Designing a minibinder against PhaE

The surface this binder covers is mostly helical, with aromatic and aliphatic side chains interspersed with charged ones, and it takes in the very beginning of the target chain. The target is poly(3-hydroxyalkanoate) polymerase subunit PhaE from a Deltaproteobacteria bacterium.

Target sequence: MNKEFLEFWGNLLVDVARKQKRAAEIGQWISSGFKGFEDLTEQFKKFYGLDKLSENDPQYASLWEKSVSDFRSAFKEYLELFDVVSGEKYEEVARECKELKDKVKRLEERIKQLEALLGAKGFEYASVATEFQKLVEKQTREFQKMMEGFTAPFEKTDSKKSNT

Starting minibinder, 92 residues: GIVEEFRRAAAEIAEEFDRGNLAEALRLAEETKARLKRAIARLQRFIRENPPGSPAVRRAREDLAELFEVFGMVLAIRSRIYFELDIEEQNQ

Co-folded model of the target and the binder:
Amino acid sequence: MNKEFLEFWGNLLVDVARKQKRAAEIGQWISSGFKGFEDLTEQFKKFYGLDKLSENDPQYASLWEKSVSDFRSAFKEYLELFDVVSGEKYEEVARECKELKDKVKRLEERIKQLEALLGAKGFEYASVATEFQKLVEKQTREFQKMMEGFTAPFEKTDSKKSNT
Amino acid sequence: GIVEEFRRAAAEIAEEFDRGNLAEALRLAEETKARLKRAIARLQRFIRENPPGSPAVRRAREDLAELFEVFGMVLAIRSRIYFELDIEEQNQ
Repeated sequence: MNKEFLEFWGNLLVDVARKQKRAAEIGQWISSGFKGFEDLTEQFKKFYGLDKLSENDPQYASLWEKSVSDFRSAFKEYLELFDVVSGEKYEEVARECKELKDKVKRLEERIKQLEALLGAKGFEYASVATEFQKLVEKQTREFQKMMEGFTAPFEKTDSKKSNT
Repeated sequence: GIVEEFRRAAAEIAEEFDRGNLAEALRLAEETKARLKRAIARLQRFIRENPPGSPAVRRAREDLAELFEVFGMVLAIRSRIYFELDIEEQNQ
């Protein structure tokens, strides 16, 4: 079992809450199919024993995809631990998202009513849909930050060390 | 202490894997994971219920960070066990 990868991985997960940039880099590495971070990818290969296979081996691609899938499942389960601990924050965000969705729906109805009364204005439904899509993207990023900030209470008593 | 117990438990999982005892390694991984989740929950409750900045809360925060590290390691080890088990299943 590759001890260097285990120590790196364990420390990296602790560091995620301390430095949001590293968490985003890990998320990108996993999402990109393990590209762009060659030292980390090499340690990953050693951990799964893939360094012992030629990349020309007919089975290499299948075993690579399997190792990535197994690792993504482990990472997802780690993030679920954060969900259990921060469930109250998640529920608050989910409630807020529902409230905003309802508000968008009501505004869309109001726009239709005004358009019917005054004749068609240049106010487009696509503009409202675009603003809703931006809100959904923002909520997704806030969820990612919540997962990254899960261990924030474990940092030093200096409550505002959030950059560098 | 409790952190050292869990670090040894994680090492024991890896040792069973290295011996080829995949079923026992998996059993130990699941057991250790369940124990870690309970220990983490207890420490988080302790930190929430006590004055921030007290020496006891500082120690609990240090232990909690160590347990999160071990939890991540146990999950990684288990993913490696699954990878090997699936290979064995294919080759039967």

The binder makes most of its contacts through its third helix. Each trial mutates the incumbent, meaning the best design so far, so mutated residues always belong to the binder. All structures and effects on binding here are computed predictions, not measurements.

Trial 1. Problem: Ala76, in the third helix, rests against target Trp9 and Phe47. Does Ala76Ile make the association less stable? Solution: No, it is predicted to become more stable, and the mutation is kept. Isoleucine retains both partners and also reaches target Leu6 and Phe71. In this version of the binder, the larger side chain probably fills spare hydrophobic space.

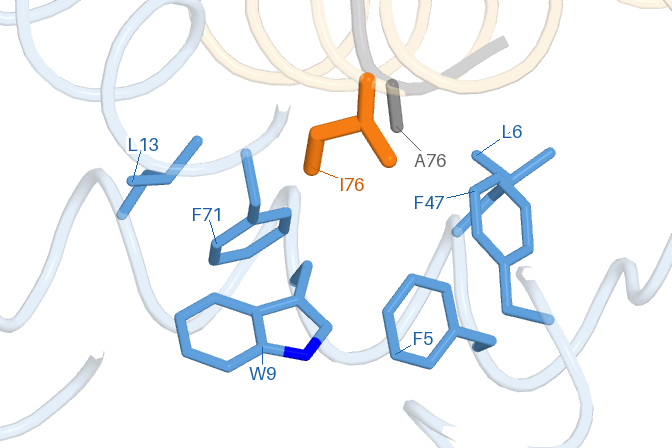
Ala76Ile, with the old side chain in gray, the new one in orange, and target residues including Leu6, Trp9, Phe47 and Phe71 in blue. Only one of the repeated predictions is pictured each time, with dashes for its possible hydrogen bonds; the discussion ignores those that don't recur across predictions.

Trial 2. Problem: In the third helix, Arg61 forms a salt bridge with target Glu92, near target Lys89. Arg80 lies against target Met1, Phe47 and Tyr48 and hydrogen-bonds to the Phe47 backbone. True or false: Arg61Gly with Arg80Glu would outperform the incumbent. Solution: False, it is predicted to do far worse, and no reliable bound arrangement emerges. Glutamate cannot donate arginine's hydrogen bond, and glycine gives up a salt bridge and may loosen the helix, so either could be responsible.

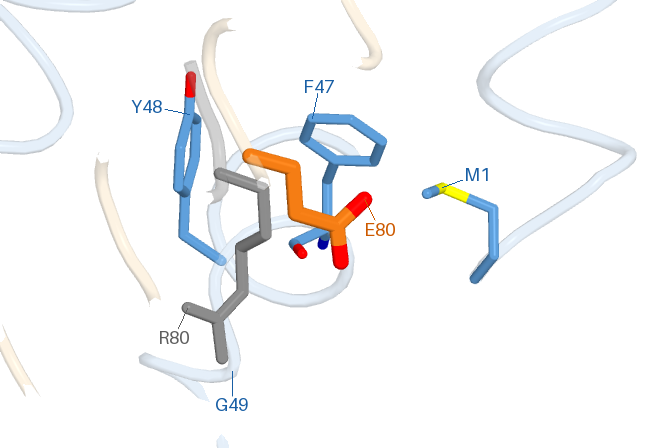
Arg80Glu with target Met1, Phe47, Tyr48 and Gly49.

Trial 3. Problem: On the same helix, Leu75 touches target Glu77 and Tyr78, while Phe83 sits among target Tyr48, Leu63, Lys66 and Ser67. Predict the effect of Leu75Tyr with Phe83Leu on complex formation. Solution: It is predicted to be strongly disfavoured. Tyr75 adds target Ala74, but Leu83 loses target Leu63 and Ser67, and binder Phe71 leaves target Tyr78. An underfilled site at 83, crowding at 75, or both could explain this.

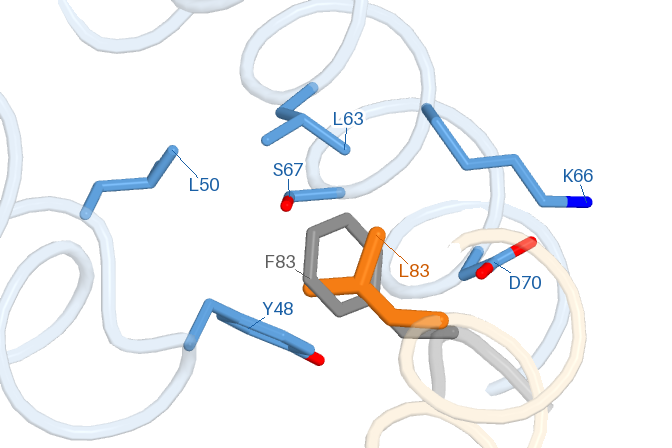
Phe83Leu among target Tyr48, Leu63, Lys66 and Ser67.

Trial 4. Problem: Glu69, in the third helix, contacts target Gly10 and Lys161. Does Glu69Asp make the association less stable? Solution: Yes, predicted stability falls. Aspartate keeps target Gly10 and exchanges Lys161 for Val14. Since the charge is unchanged, its shorter reach or weaker preference for helices may be the cause.

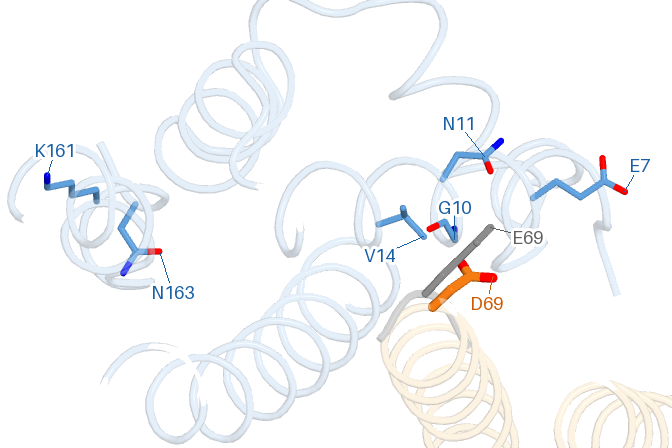
Glu69Asp with target Gly10, Val14 and Lys161.

Trial 5. Problem: In the third helix, Ala65 has no lasting target contact, and Met73 touches target Leu6. True or false: Ala65Leu with Met73Leu would outperform the incumbent. Solution: True, by a large predicted margin, and both join Ile76 in the new incumbent. Leu65 reaches target Ala17 and Arg18, while Leu73 keeps target Leu6 and adds Gly10. Leucine suits helices, and the pair probably buries more nonpolar surface, though neither can be credited alone.

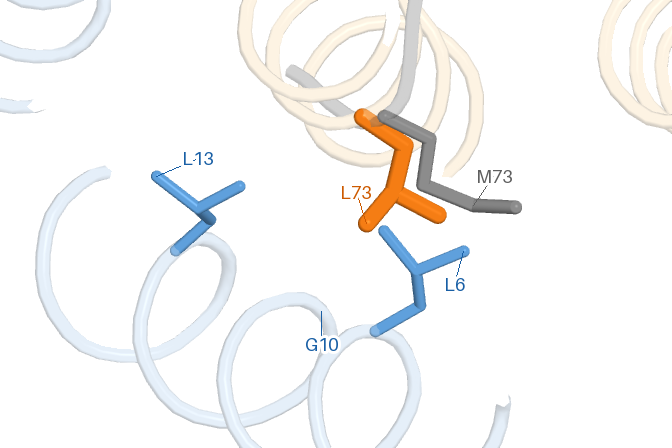
Met73Leu with target Leu6, Gly10 and Leu13.

Trial 6. Problem: Val70 lies in the third helix without consistently touching the target. Predict the effect of Val70Ile on complex formation. Solution: It is predicted to be disfavoured. Isoleucine finds no regular partner either, so the contacts do not explain the result.

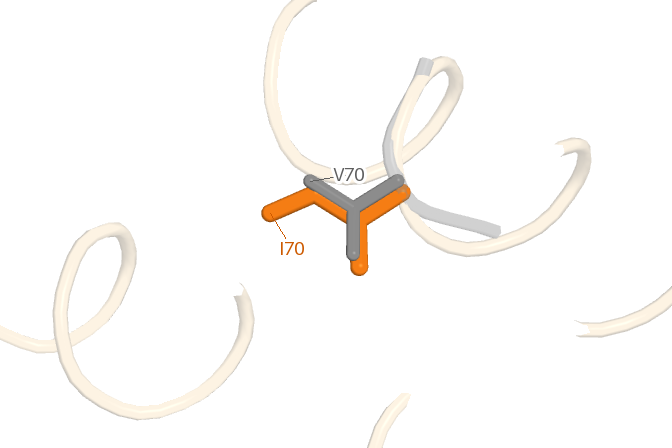
Val70Ile, with no target residue near enough to draw.

Trial 7. Problem: Glu89, near the end of the binder's third helix, has no persistent target contact. Does Glu89Ala make the association less stable? Solution: No, predicted stability is about the same, and the incumbent stays. Alanine also remains clear of the target, suggesting that this side chain matters little to the interface.

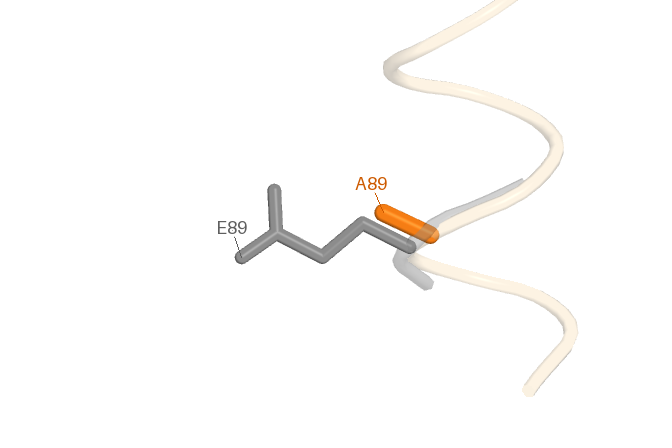
Glu89Ala, with no target residue within drawing range.

Trial 8. Problem: Leu75 now lies against target Ala74, Glu77 and Tyr78. True or false: Leu75Met would outperform the incumbent. Solution: False, it is expected to underperform. Methionine keeps the first two partners but loses Tyr78. Both side chains are hydrophobic, so leucine's compact, branched shape probably fits this spot better.

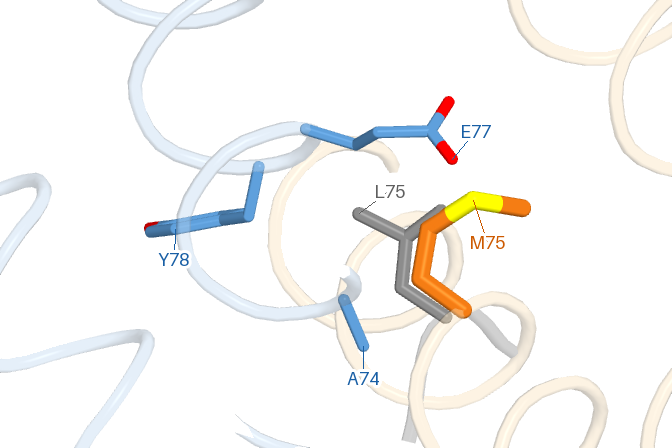
Leu75Met beside target Ala74, Glu77 and Tyr78.

Trial 9. Problem: In the third helix, Phe68 touches target Ala17, Phe82 and Val85, and Ile77 touches target Met1 and Leu6. Predict the effect of Phe68Glu with Ile77Val. Solution: Complex formation is predicted to be essentially unaffected, and neither mutation is kept. Glu68 lies against target Leu81 and Phe82, and Val77 retains only Met1. Meanwhile binder Ile40 gains target Leu81, and binder Leu73 gains target Trp9 and Leu13, which may offset the losses.

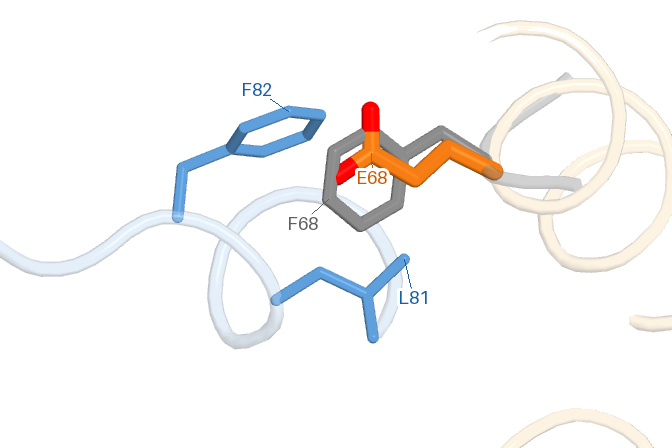
Phe68Glu with target Leu81 and Phe82, the old binder overlaid on the new pose.

Trial 10. Problem: Phe17, in the first helix, rests on target Met1. Does Phe17Ala make the association less stable? Solution: No, computed stability is about the same, and the incumbent stays. Alanine only grazes Met1, but binder Asp18 now presses against that residue. The ring appears dispensable, perhaps because other binder residues also surround Met1.

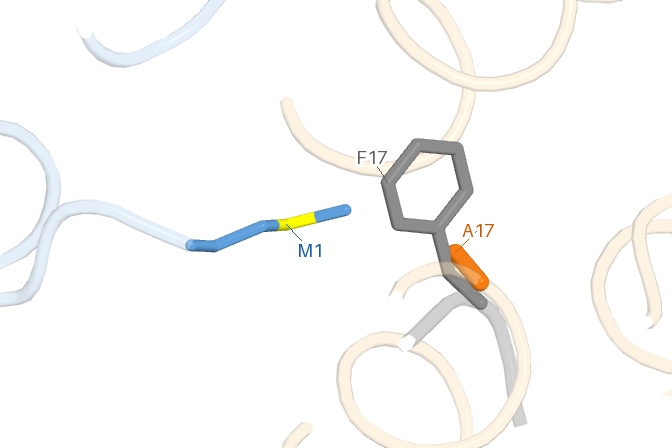
Phe17Ala beside target Met1.

Trial 11. Problem: Lys33, in the second helix, forms a salt bridge with target Glu77, and Phe83 contacts target Tyr48, Leu63, Lys66 and Ser67. True or false: Lys33Glu with Phe83Lys would outperform the incumbent. Solution: False, predicted binding is far worse, and the binder cannot be placed with confidence. In the old arrangement, Glu33 would face target Glu77 and Lys83 would approach target Lys66. Either repulsion, or the loss of aromatic packing, could contribute.

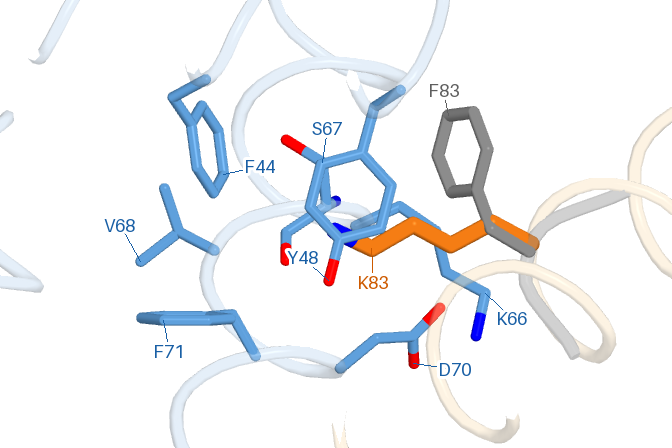
Phe83Lys overlaid on the earlier design's pose, with target Tyr48, Lys66, Ser67 and Asp70.

Trial 12. Problem: Phe17 contacts target Met1, and Leu65 contacts target Ala17 and Arg18. Predict the effect of Phe17Asn with Leu65Ile. Solution: Complex formation is predicted to be about unchanged, so the incumbent stays. Asn17 still touches Met1, Ile65 adds target Val14, and binder Glu62 gains a salt bridge with target Arg18. Isoleucine seems able to supply similar nonpolar packing, but extra contacts do not guarantee an improvement.

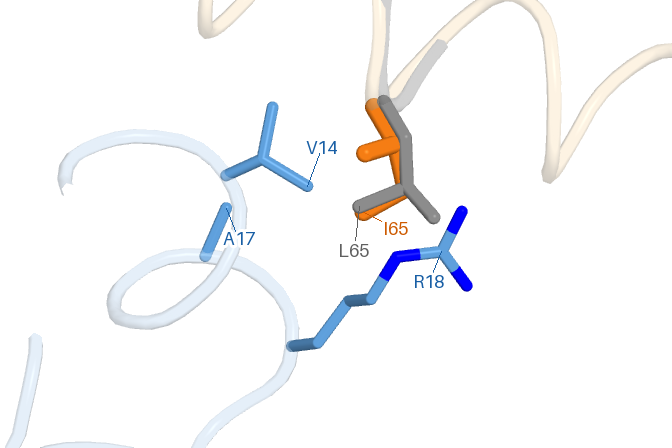
Leu65Ile with target Val14, Ala17 and Arg18.

Trial 13. Problem: Leu65 sits against target Ala17 and Arg18, and Leu75 against target Ala74, Glu77 and Tyr78. Does Leu65Thr with Leu75Phe make the association less stable? Solution: Yes, it is predicted to be much less stable. The binder shifts, and Thr65 leaves its old partners to touch target Lys156 and hydrogen-bond to the backbone of target Pro153. Phe75 adds target Leu81. Lost hydrophobic packing at 65 or added bulk at 75 may disturb the fit.

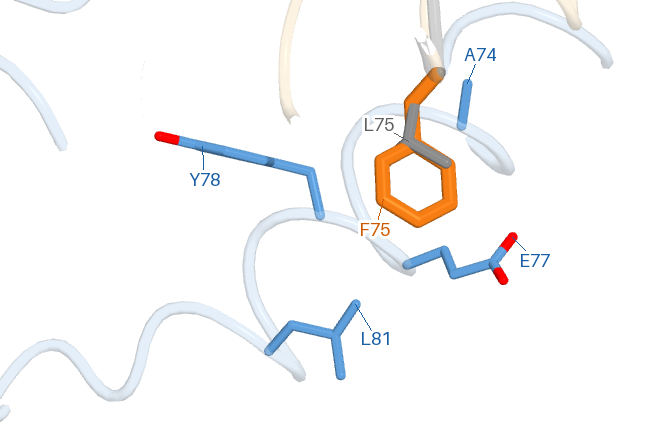
Leu75Phe with target Ala74, Glu77, Tyr78 and Leu81, the old binder overlaid on the new pose.

Trial 14. Problem: Arg48, in the second helix, meets target Glu92 through packing and a backbone hydrogen bond. True or false: Arg48His would outperform the incumbent. Solution: False, it is predicted to underperform. Histidine holds no lasting target contact. Being shorter and mostly uncharged, it is probably a poorer partner for this glutamate.

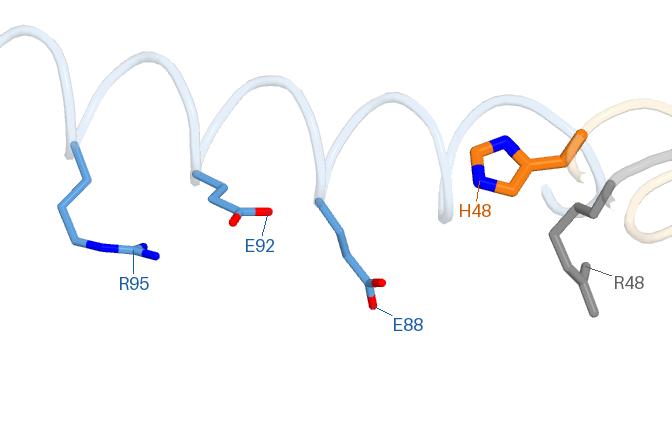
Arg48His with target Glu88, Glu92 and Arg95.

Trial 15. Problem: Asp18, in the first helix, hydrogen-bonds to the backbone of target Met1. Predict the effect of Asp18Leu on complex formation. Solution: It is predicted to be disfavoured. Leucine only brushes Met1, and its side chain cannot accept a hydrogen bond. That loss likely outweighs a new contact between binder Leu73 and target Leu13.

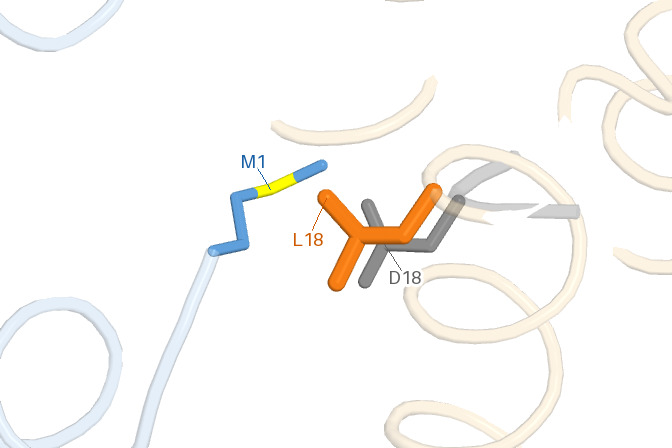
Asp18Leu beside target Met1.

Trial 16. Problem: Ile77 touches target Met1 and Leu6, while Arg80 contacts target Met1, Phe47 and Tyr48 and bonds to the Phe47 backbone. Does Ile77Trp with Arg80Phe make the association less stable? Solution: Yes, predicted stability drops sharply, leaving no trustworthy complex to inspect. Tryptophan may be too bulky, and phenylalanine cannot replace arginine's hydrogen bond. As in trial 2, the loss of Arg80 is a suspect, but its effect is not isolated.

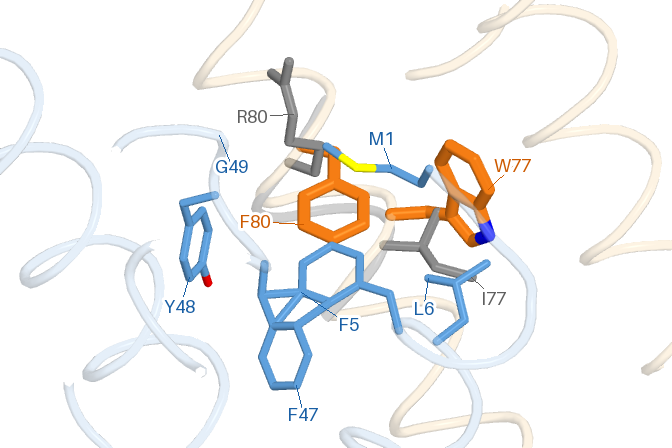
Arg80Phe and Ile77Trp with target Met1, Leu6, Phe47 and Tyr48.

Trial 17. Problem: Gln44, in the second helix, grazes target Val85, and Phe68 contacts target Ala17, Phe82 and Val85. True or false: Gln44Glu with Phe68Lys would outperform the incumbent. Solution: False, the two are predicted to tie, and the incumbent stays. Glu44 has no regular partner, Lys68 lies against target Leu81 and Phe82, and binder Ile40 again gains Leu81. With trial 9, this suggests that position 68 tolerates either charge, perhaps by packing through the side chain's carbon stem.

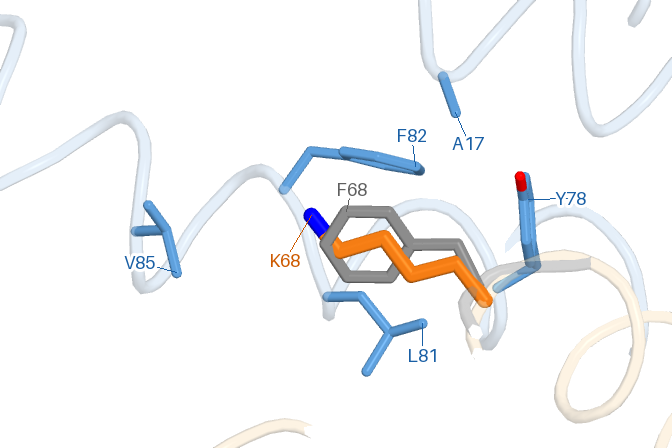
Phe68Lys with target Ala17, Leu81, Phe82 and Val85.

Trial 18. Problem: Phe68 touches target Ala17, Phe82 and Val85, and Ile76 touches target Trp9, Phe47 and Phe71. Predict the effect of Phe68Arg with Ile76Ala. Solution: Complex formation is predicted to be favoured, and both mutations are kept, undoing trial 1. Arg68 rests on target Leu81 and Phe82, while Ala76 only skims its hydrophobic neighbours. Binder Ile40, Leu65 and Leu73 gain target Leu81, Val14 and Trp9, respectively. With the two leucines present, a smaller residue at 76 may let the helix settle differently, although arginine could equally account for the gain.

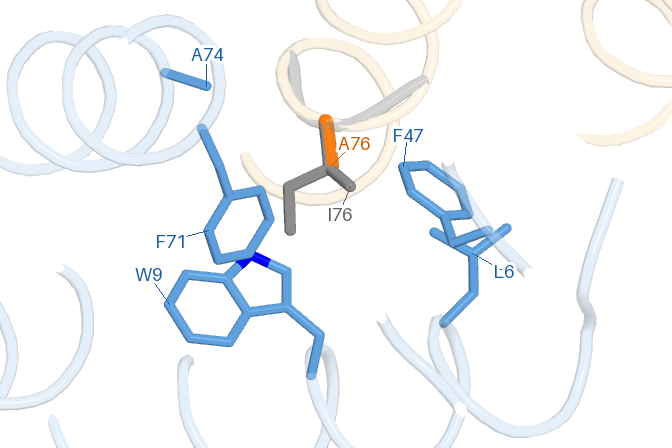
Ile76Ala with target Leu6, Trp9, Phe47, Phe71 and Ala74, the old binder overlaid on the new pose.

The best design overall comes from trial 18 and differs from the start by Ala65Leu, Phe68Arg and Met73Leu. Its predicted binding is far better than that of the starting design, and its interface is modelled with confidence.

Final sequence: GIVEEFRRAAAEIAEEFDRGNLAEALRLAEETKARLKRAIARLQRFIRENPPGSPAVRRAREDLLELREVFGLVLAIRSRIYFELDIEEQNQ

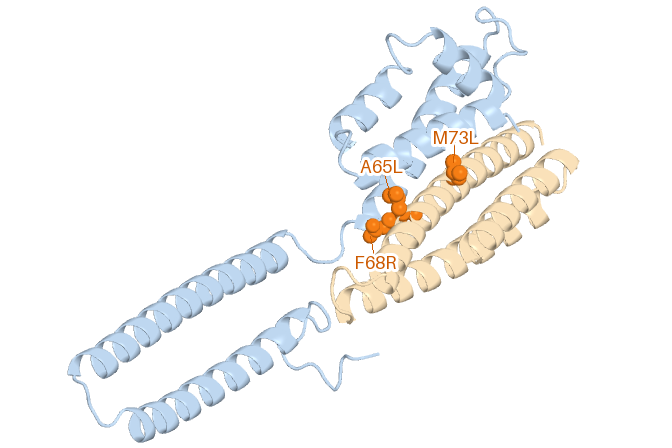
The whole final complex, with the target pale blue, the binder pale orange, and side chains that differ from the start as orange spheres.

The predictions favour a binder whose third helix lays aliphatic side chains along the target. Leucines at binder positions 65 and 73, introduced together, bring the largest gain and cover target Leu6, Trp9, Gly10, Val14 and Arg18. Leucine is also favoured at 75, against target Glu77 and Tyr78. Position 68 accepts charged side chains beside target Leu81 and Phe82. The preferred size at 76 may depend on its neighbours, and the best combination seen pairs Ala76 with Arg68.

Among the binder's polar residues, single mutations support keeping Asp18 for the target Met1 backbone, Arg48 for target Glu92 (a contact not evident in the final model), and glutamate over aspartate at 69. Paired mutations suggest, less directly, keeping Lys33 opposite target Glu77, Arg80 at the target Phe47 backbone, and aromatic Phe83 by target Tyr48 and Leu63. Binder positions 17 and 89 tolerate the changes tried. The predictions argue against methionine at 75 and isoleucine at 70 and, on the evidence of pairs only, against aromatic bulk at 75 or 77, threonine at 65, glycine at 61, and charge reversal at 33 or 80.